# Editing a nanobody against GrlR

The site on GrlR, a negative regulator of type III secretion from Maricaulaceae, poses a mixed chemical problem. Its strands and loops place hydrophobic side chains close to acidic and basic ones, so a binder must cover nonpolar surface without leaving buried polar groups unpaired. All structures and outcomes here are computed predictions, and none has been checked by experiment.

Target sequence: MNNGLYIASFRTPLDDAKGVIMIQDQKVMGGDSGMYYVGSVSGPDNDLQVKMVVTNHDPSRLSVFGEFDKFALTLTGKREGDSYVFQGRADAAPSMRFEAVLEKAAD

Starting nanobody (VHH): DVQLVESGGGLVQAGGSLRLSCAASGFTFSSYAMYWGRQAPGKGREWVSGISSDGGTTAYASSVKGRFTISRDNAKNTLYLQMNNLKPEDTALYYCARKGEGGSGLAYWGQGTQVTVSS

The two are predicted to dock like this:
Amino acid sequence: MNNGLYIASFRTPLDDAKGVIMIQDQKVMGGDSGMYYVGSVSGPDNDLQVKMVVTNHDPSRLSVFGEFDKFALTLTGKREGDSYVFQGRADAAPSMRFEAVLEKAAD
Amino acid sequence: DVQLVESGGGLVQAGGSLRLSCAASGFTFSSYAMYWGRQAPGKGREWVSGISSDGGTTAYASSVKGRFTISRDNAKNTLYLQMNNLKPEDTALYYCARKGEGGSGLAYWGQGTQVTVSS
Repeated sequence: MNNGLYIASFRTPLDDAKGVIMIQDQKVMGGDSGMYYVGSVSGPDNDLQVKMVVTNHDPSRLSVFGEFDKFALTLTGKREGDSYVFQGRADAAPSMRFEAVLEKAAD
Repeated sequence: DVQLVESGGGLVQAGGSLRLSCAASGFTFSSYAMYWGRQAPGKGREWVSGISSDGGTTAYASSVKGRFTISRDNAKNTLYLQMNNLKPEDTALYYCARKGEGGSGLAYWGQGTQVTVSS
């Protein structure tokens, strides 16, 4: 996965949000106004694997994934043009599909 | 502006049922996903259930799946939680909530309604 800054669009059936993610040397770091994310990406552009921990940094907010402060995501994805598309599930809400699209914003 | 007022709590025997209501005002109710949460004594806040803005998609915490049913009536600006087969561990302050503007997470919730399940 190419290094750079990405705009991430997330969605589940119950929530959608946008955040900013930096990919650098297989490390994933980012956040939005409620959560920050730290993890890693591996594999080729047609078979990407992401493992992330999402942490609440705004005590006035609650997670919609069944855990209030911290949870893990496991995602698989691939490159589509200049974007990357991912899908997977949170450990806390395994019945709810998670989708993300990352669009490169800067190098 | 945003007001969420819960009702329907009370004292109930284990195995019993309650129906909670949440009256919403100060926003376009039908445009937002809505949620139930709870807080037991000495514990943090726990997500219980969520429902999409049109009611077509629901989700539940594993601890309540199969026993609780979330629903909404967009014409009445009201969210519901039907609680069946109640257990002592369901004892908590129950509150309804709405998603915040921008970012992820919930930003508005009511004062809550107390549910006490005796054994």

Numbering is sequential along each chain and follows no antibody scheme. Each mutant is made from the reference, the best design so far, and compared with it. The first reference is the starting nanobody, which the prediction cannot place reliably on the target.

## S52T

This edit adds a methyl group to binder S52 in CDR2, which has no assignable contacts. Predicted binding is essentially unchanged. The mutant also lacks a dependable placement, and serine stays.

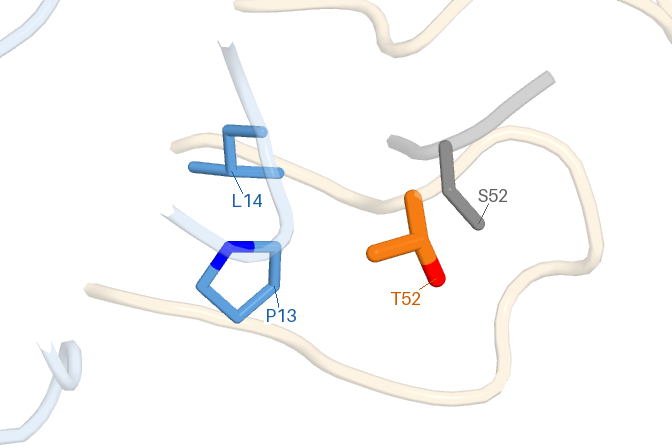
S52T is shown near target P13 and L14, with the old side chain gray, the new one orange and target residues blue. Each close-up shows one of several predicted models, with close polar atoms joined by dashes; only those that persist from model to model count as bonds in the text.

## S104D

Binder S104 in CDR3, likewise without known partners, becomes a negatively charged aspartate. The mutant comes out level in the prediction. Its position on the target remains uncertain, and the edit is dropped.

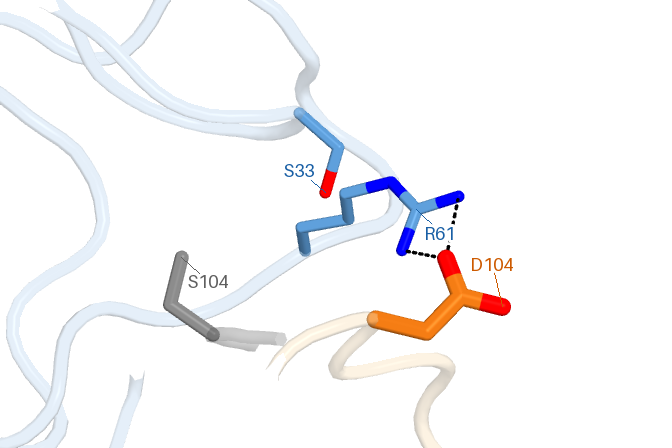
S104D is shown near target S33 and R61, with the old binder laid onto the new pose.

## A33W

A bulky tryptophan replaces binder A33 in CDR1, whose contacts are undefined. Predicted binding is weaker, so alanine stays. Neither design has a reliable structure that could explain the difference.

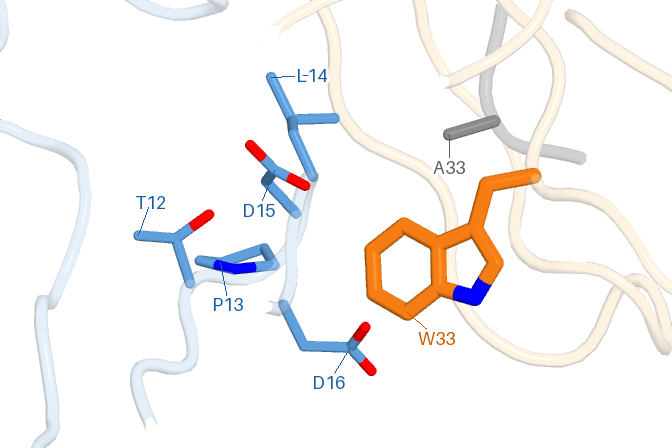
A33W is shown beside target T12 through D16.

## S104F

Binder S104, still without defined contacts, now becomes phenylalanine. This mutant is predicted to bind more tightly and becomes the reference. A well-defined complex emerges, with the ring resting against target F10, A17, V64, F65 and F98. Burial in this hydrophobic pocket probably anchors CDR3 in a way that serine and aspartate cannot.

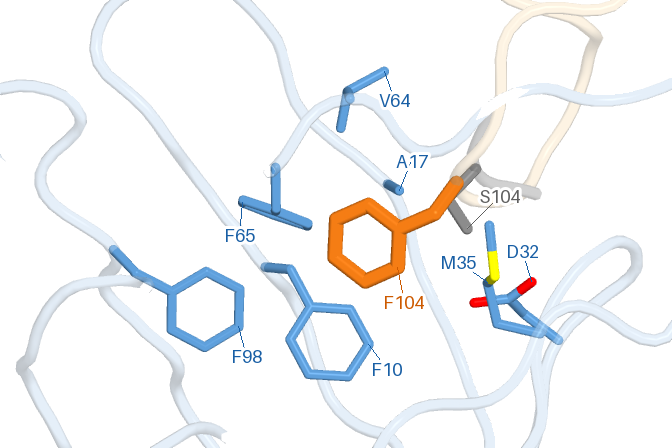
S104F is shown among target F10, A17, V64, F65 and F98.

## G50A, E101Q and G103N

Binder G50 in CDR2 grazes target L14, while binder E101 and G103 in CDR3 make backbone hydrogen bonds to target S33. Changing them to alanine, glutamine and asparagine, respectively, gives a predicted loss, and the reference stands. The mutant has no reliable placement. Losing glycine's compactness or flexibility may matter, but the edits cannot be separated.

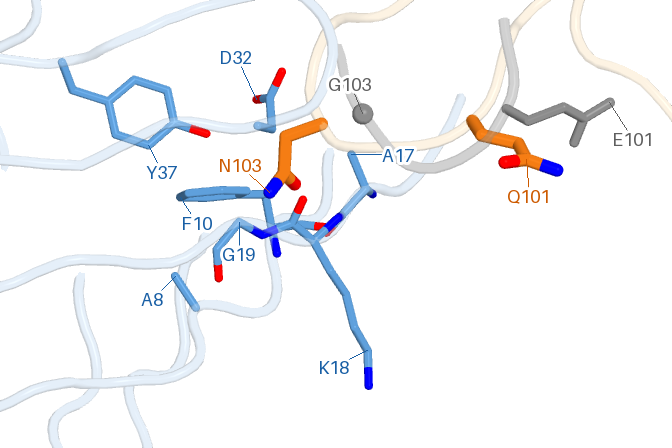
G103N and E101Q are laid onto the earlier pose near target A17, K18 and D32.

## A33S, G103H and F104V

In the reference, binder A33 lightly contacts target L14 and D15, the binder's G103 backbone bonds to target S33, and binder F104 occupies the pocket. The mutant comes out behind in the prediction and is discarded. Its binding geometry is unresolved. Valine may be too short for the pocket, or histidine may crowd the loop.

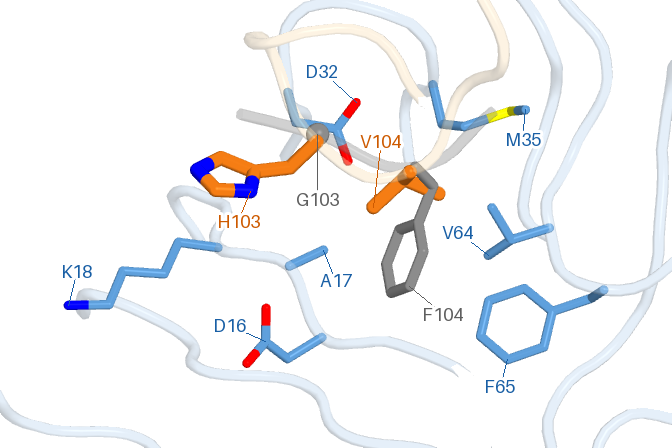
F104V and G103H are shown near target A17, K18, V64 and F65.

## G100R, E101K and F104S

These edits put positive charges at binder G100, which skims target R61, and binder E101, whose backbone bonds to target S33. They also remove the ring from the pocket. Together they are predicted to diminish binding, and none is kept. No clear complex remains, plausibly through loss of the anchor, repulsion from target R61, or both.

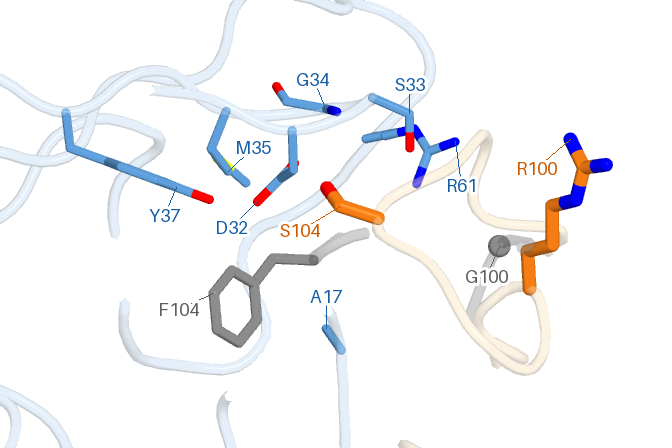
F104S and G100R are laid onto the earlier pose near target S33, M35 and R61.

## G50W

Binder G50, in marginal contact with target L14, becomes tryptophan. The mutant is predicted to bind more weakly, and glycine stays. The nanobody can no longer be placed with confidence, which suggests that there is too little room here for a large ring.

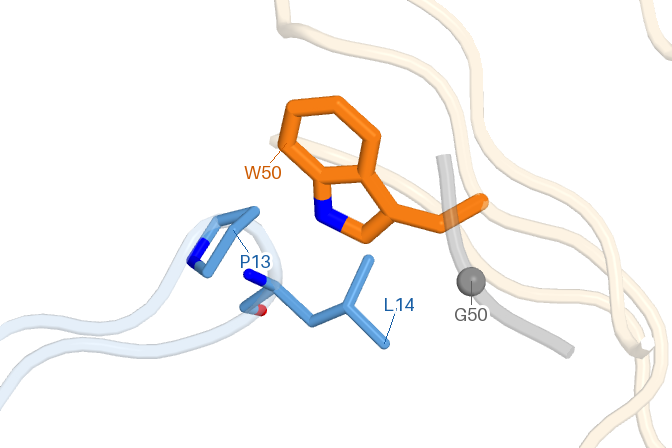
G50W is shown beside target P13 and L14.

## F104L

Leucine replaces binder F104, which lies against target F10, A17, V64, F65 and F98. Predicted binding is about the same, and the reference keeps phenylalanine. Leucine contacts target F10, A17 and Y37 and makes a backbone hydrogen bond to target D32. Hydrogen bonds from binder R45 to target R61 and from binder G103 to target S33 disappear. The pocket appears to need hydrophobic bulk more than aromaticity.

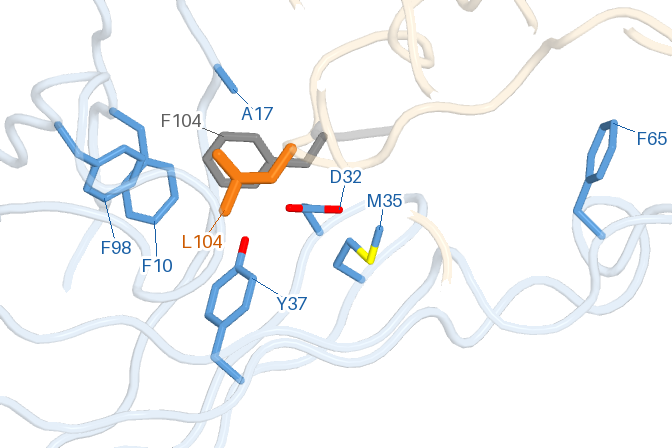
F104L is shown among target F10, A17, D32 and Y37.

## K99Y, F104K and G105W

Binder K99 rests against target D15, binder F104 fills the pocket, and binder G105 brushes target M35, R61, L62 and V64. Editing them together produces a predicted loss, leaving the reference in place. The new contacts cannot be resolved. Burying a charged lysine would probably be costly, although either added ring could also interfere.

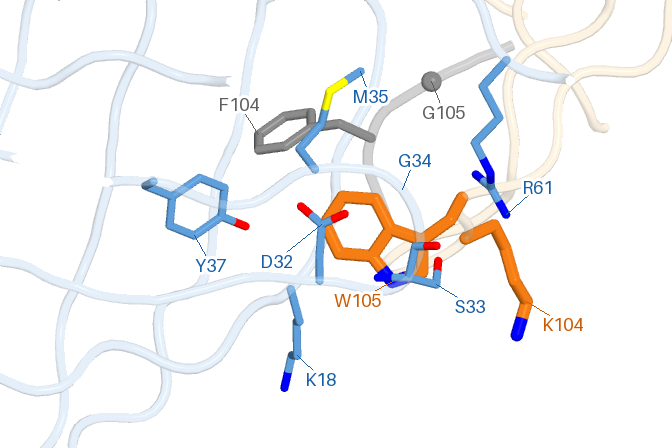
G105W and F104K are laid onto the earlier pose near target D32, M35 and R61.

## G102K

Lysine replaces binder G102 in CDR3, whose backbone hydrogen-bonds to that of target K18. Predicted binding is weaker, and the edit is dropped. The complex becomes poorly defined. The backbone pairing may depend on a shape that favors glycine, or the new charge may repel target K18.

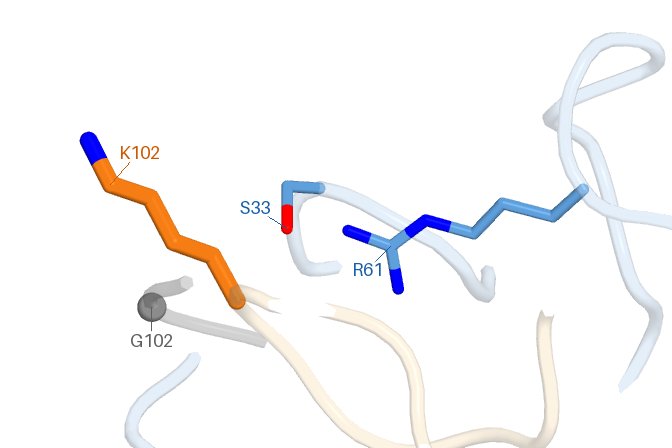
G102K is shown with target S33 and R61.

## G100D

Binder G100 in CDR3, only just in contact with target R61, becomes aspartate. The result is a large predicted gain, and this mutant becomes the reference. The aspartate forms a salt bridge with target R61 and a hydrogen bond to target S33, so complementary charge is a likely cause.

Other contacts also rearrange. Binder W47 leaves target A93 to lie against target L62 and bond to the backbone of target S63, while binder T57 bonds to the backbone of target P13. Binder R45 loses its bond to target R61, and binder A59 leaves target M96.

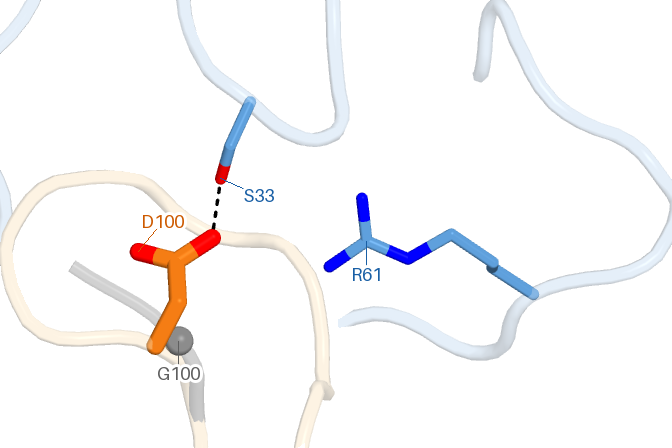
G100D is shown with target S33 and R61, with the old binder laid onto the new pose.

## D100T, F104V and L106F

Binder D100 pairs with target R61 and S33, and binder F104 now supplements its pocket contacts with backbone bonds to target D32 and V64. Binder L106 lies against target L62 and S63, with backbone bonds to target R61 and L62. The mutant falls far behind in the prediction and is set aside. It has no trustworthy placement. Removing the charge while shrinking the anchor may be responsible, but no edit is isolated.

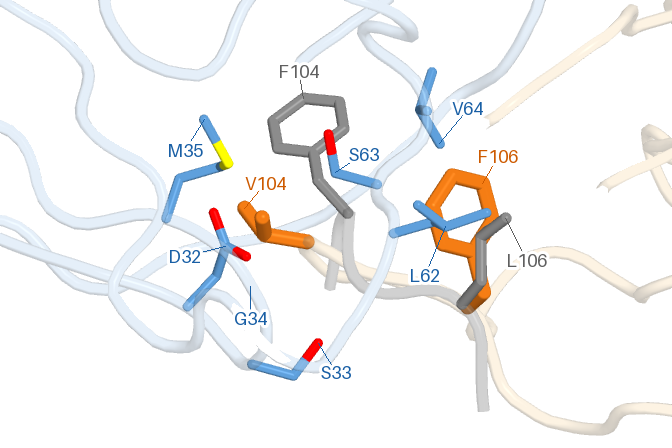
F104V and L106F are laid onto the earlier pose near target M35, L62, S63 and V64.

## A33R

Arginine replaces binder A33, which sits against target D15. Predicted binding is much weaker, so alanine stays. The arginine nevertheless contacts target L14 and D15 and forms a salt bridge with target D16, while binder K99 gains one with target D15.

Binder Y35 switches its hydrogen bond from target D15 to the backbone of target L14, binder S52 leaves target L14, and binder W47 loses its bond to target S63. A large residue here may disturb its neighbors more than new salt bridges can repay, consistent with A33W.

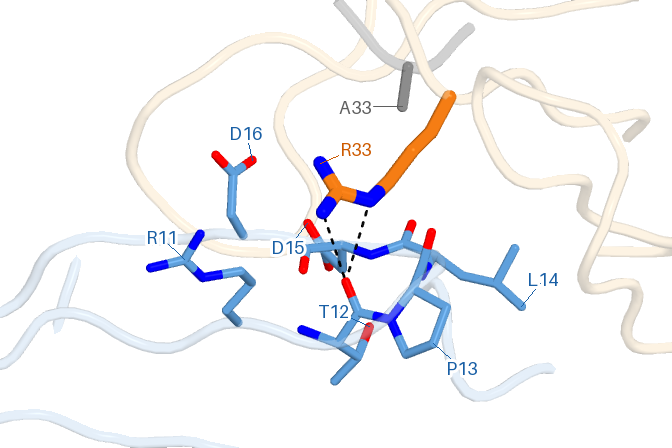
A33R is shown beside target L14, D15 and D16.

## G103Y

Binder G103, which lightly touches target A17, K18, D32 and S33, becomes tyrosine. The edit is predicted to diminish binding sharply and is not kept. The ring makes only glancing contact with target D15, D16, A17 and S33, and the nanobody shifts. Despite some new contacts, hydrogen bonds from binder Y35 to target D15 and from binder W47 to target S63 are lost. Glycine probably lets the loop seat closely beside the anchor.

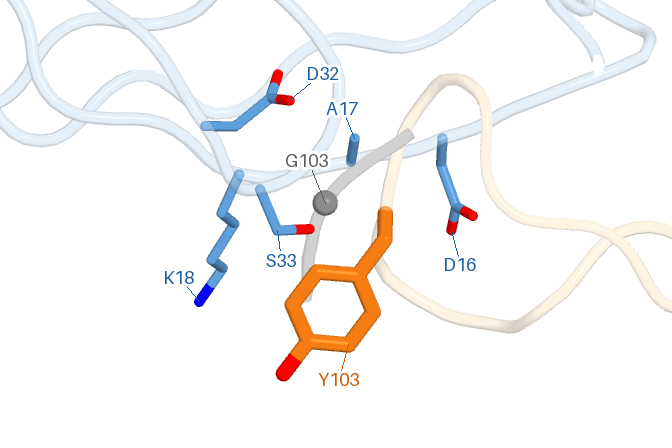
G103Y is shown near target D16, A17, K18, D32 and S33.

## A33S, S53R and G105Q

Binder A33 rests on target D15, binder S53 in CDR2 has no persistent partner, and the binder's G105 backbone bonds to target S33. The mutant comes out ahead in the prediction and becomes the reference.

Binder S33 keeps the contact with target D15 and adds a hydrogen bond to the backbone of target L14. Binder R53 forms salt bridges with target D15 and D16. Binder Q105 retains the backbone bond, lies along target S33 and R61, and hydrogen-bonds to the latter. Binder W47 loses its contacts with target L62 and S63, and binder L106 its bond to target R61. The added polar pairing plausibly outweighs these losses, though no single edit can be credited.

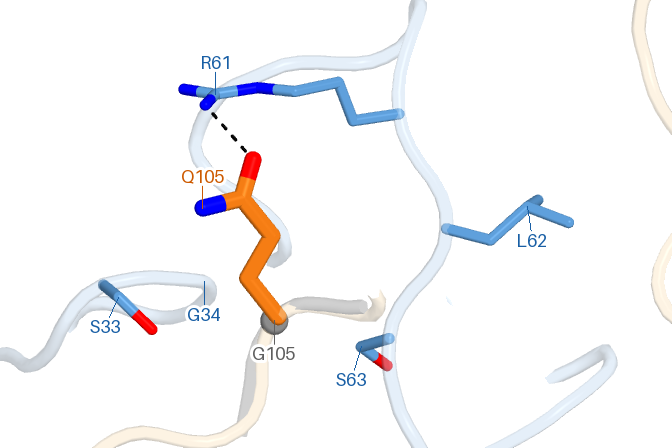
G105Q is shown near target S33, R61 and L62.

## The design with A33S, S53R, G100D, S104F and G105Q

This last reference is the best design overall. It has a confidently modelled interface and is predicted to bind far more tightly than the start.

Final sequence: DVQLVESGGGLVQAGGSLRLSCAASGFTFSSYSMYWGRQAPGKGREWVSGISRDGGTTAYASSVKGRFTISRDNAKNTLYLQMNNLKPEDTALYYCARKDEGGFQLAYWGQGTQVTVSS

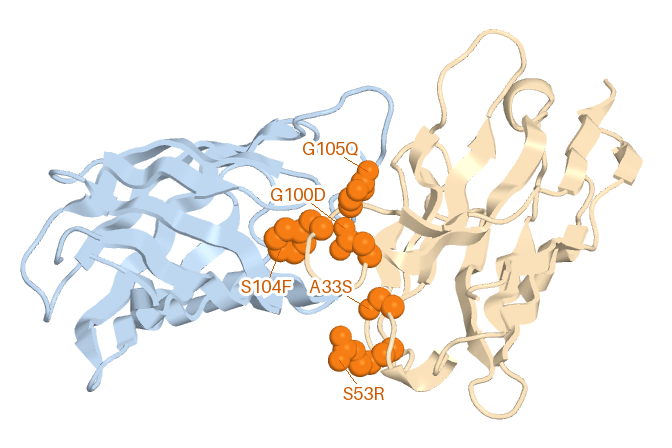
The final complex shows the target in pale blue and the binder in pale orange, with side chains that differ from the start as orange spheres.

## What the predictions favor

The predictions favor a sizeable hydrophobic residue at binder position 104, where phenylalanine contacts target F10, A17, M35, V64 and F65. Leucine does about as well in the background where it is tried. Aspartate is favored at binder position 100, near target R61, although in the final complex it retains only its hydrogen bond to target S33. Binder Y35 and L106 extend the interface over target L14, L62 and V64.

As a group, the binder's small S33, basic R53 and polar Q105 also suit the site, with the arginine facing the target's acidic D15 and D16. The predictions favor keeping glycine at binder positions 50, 102 and 103. They argue against small or charged residues at binder position 104 and against bulky ones at binder position 33, even when these offer a salt bridge.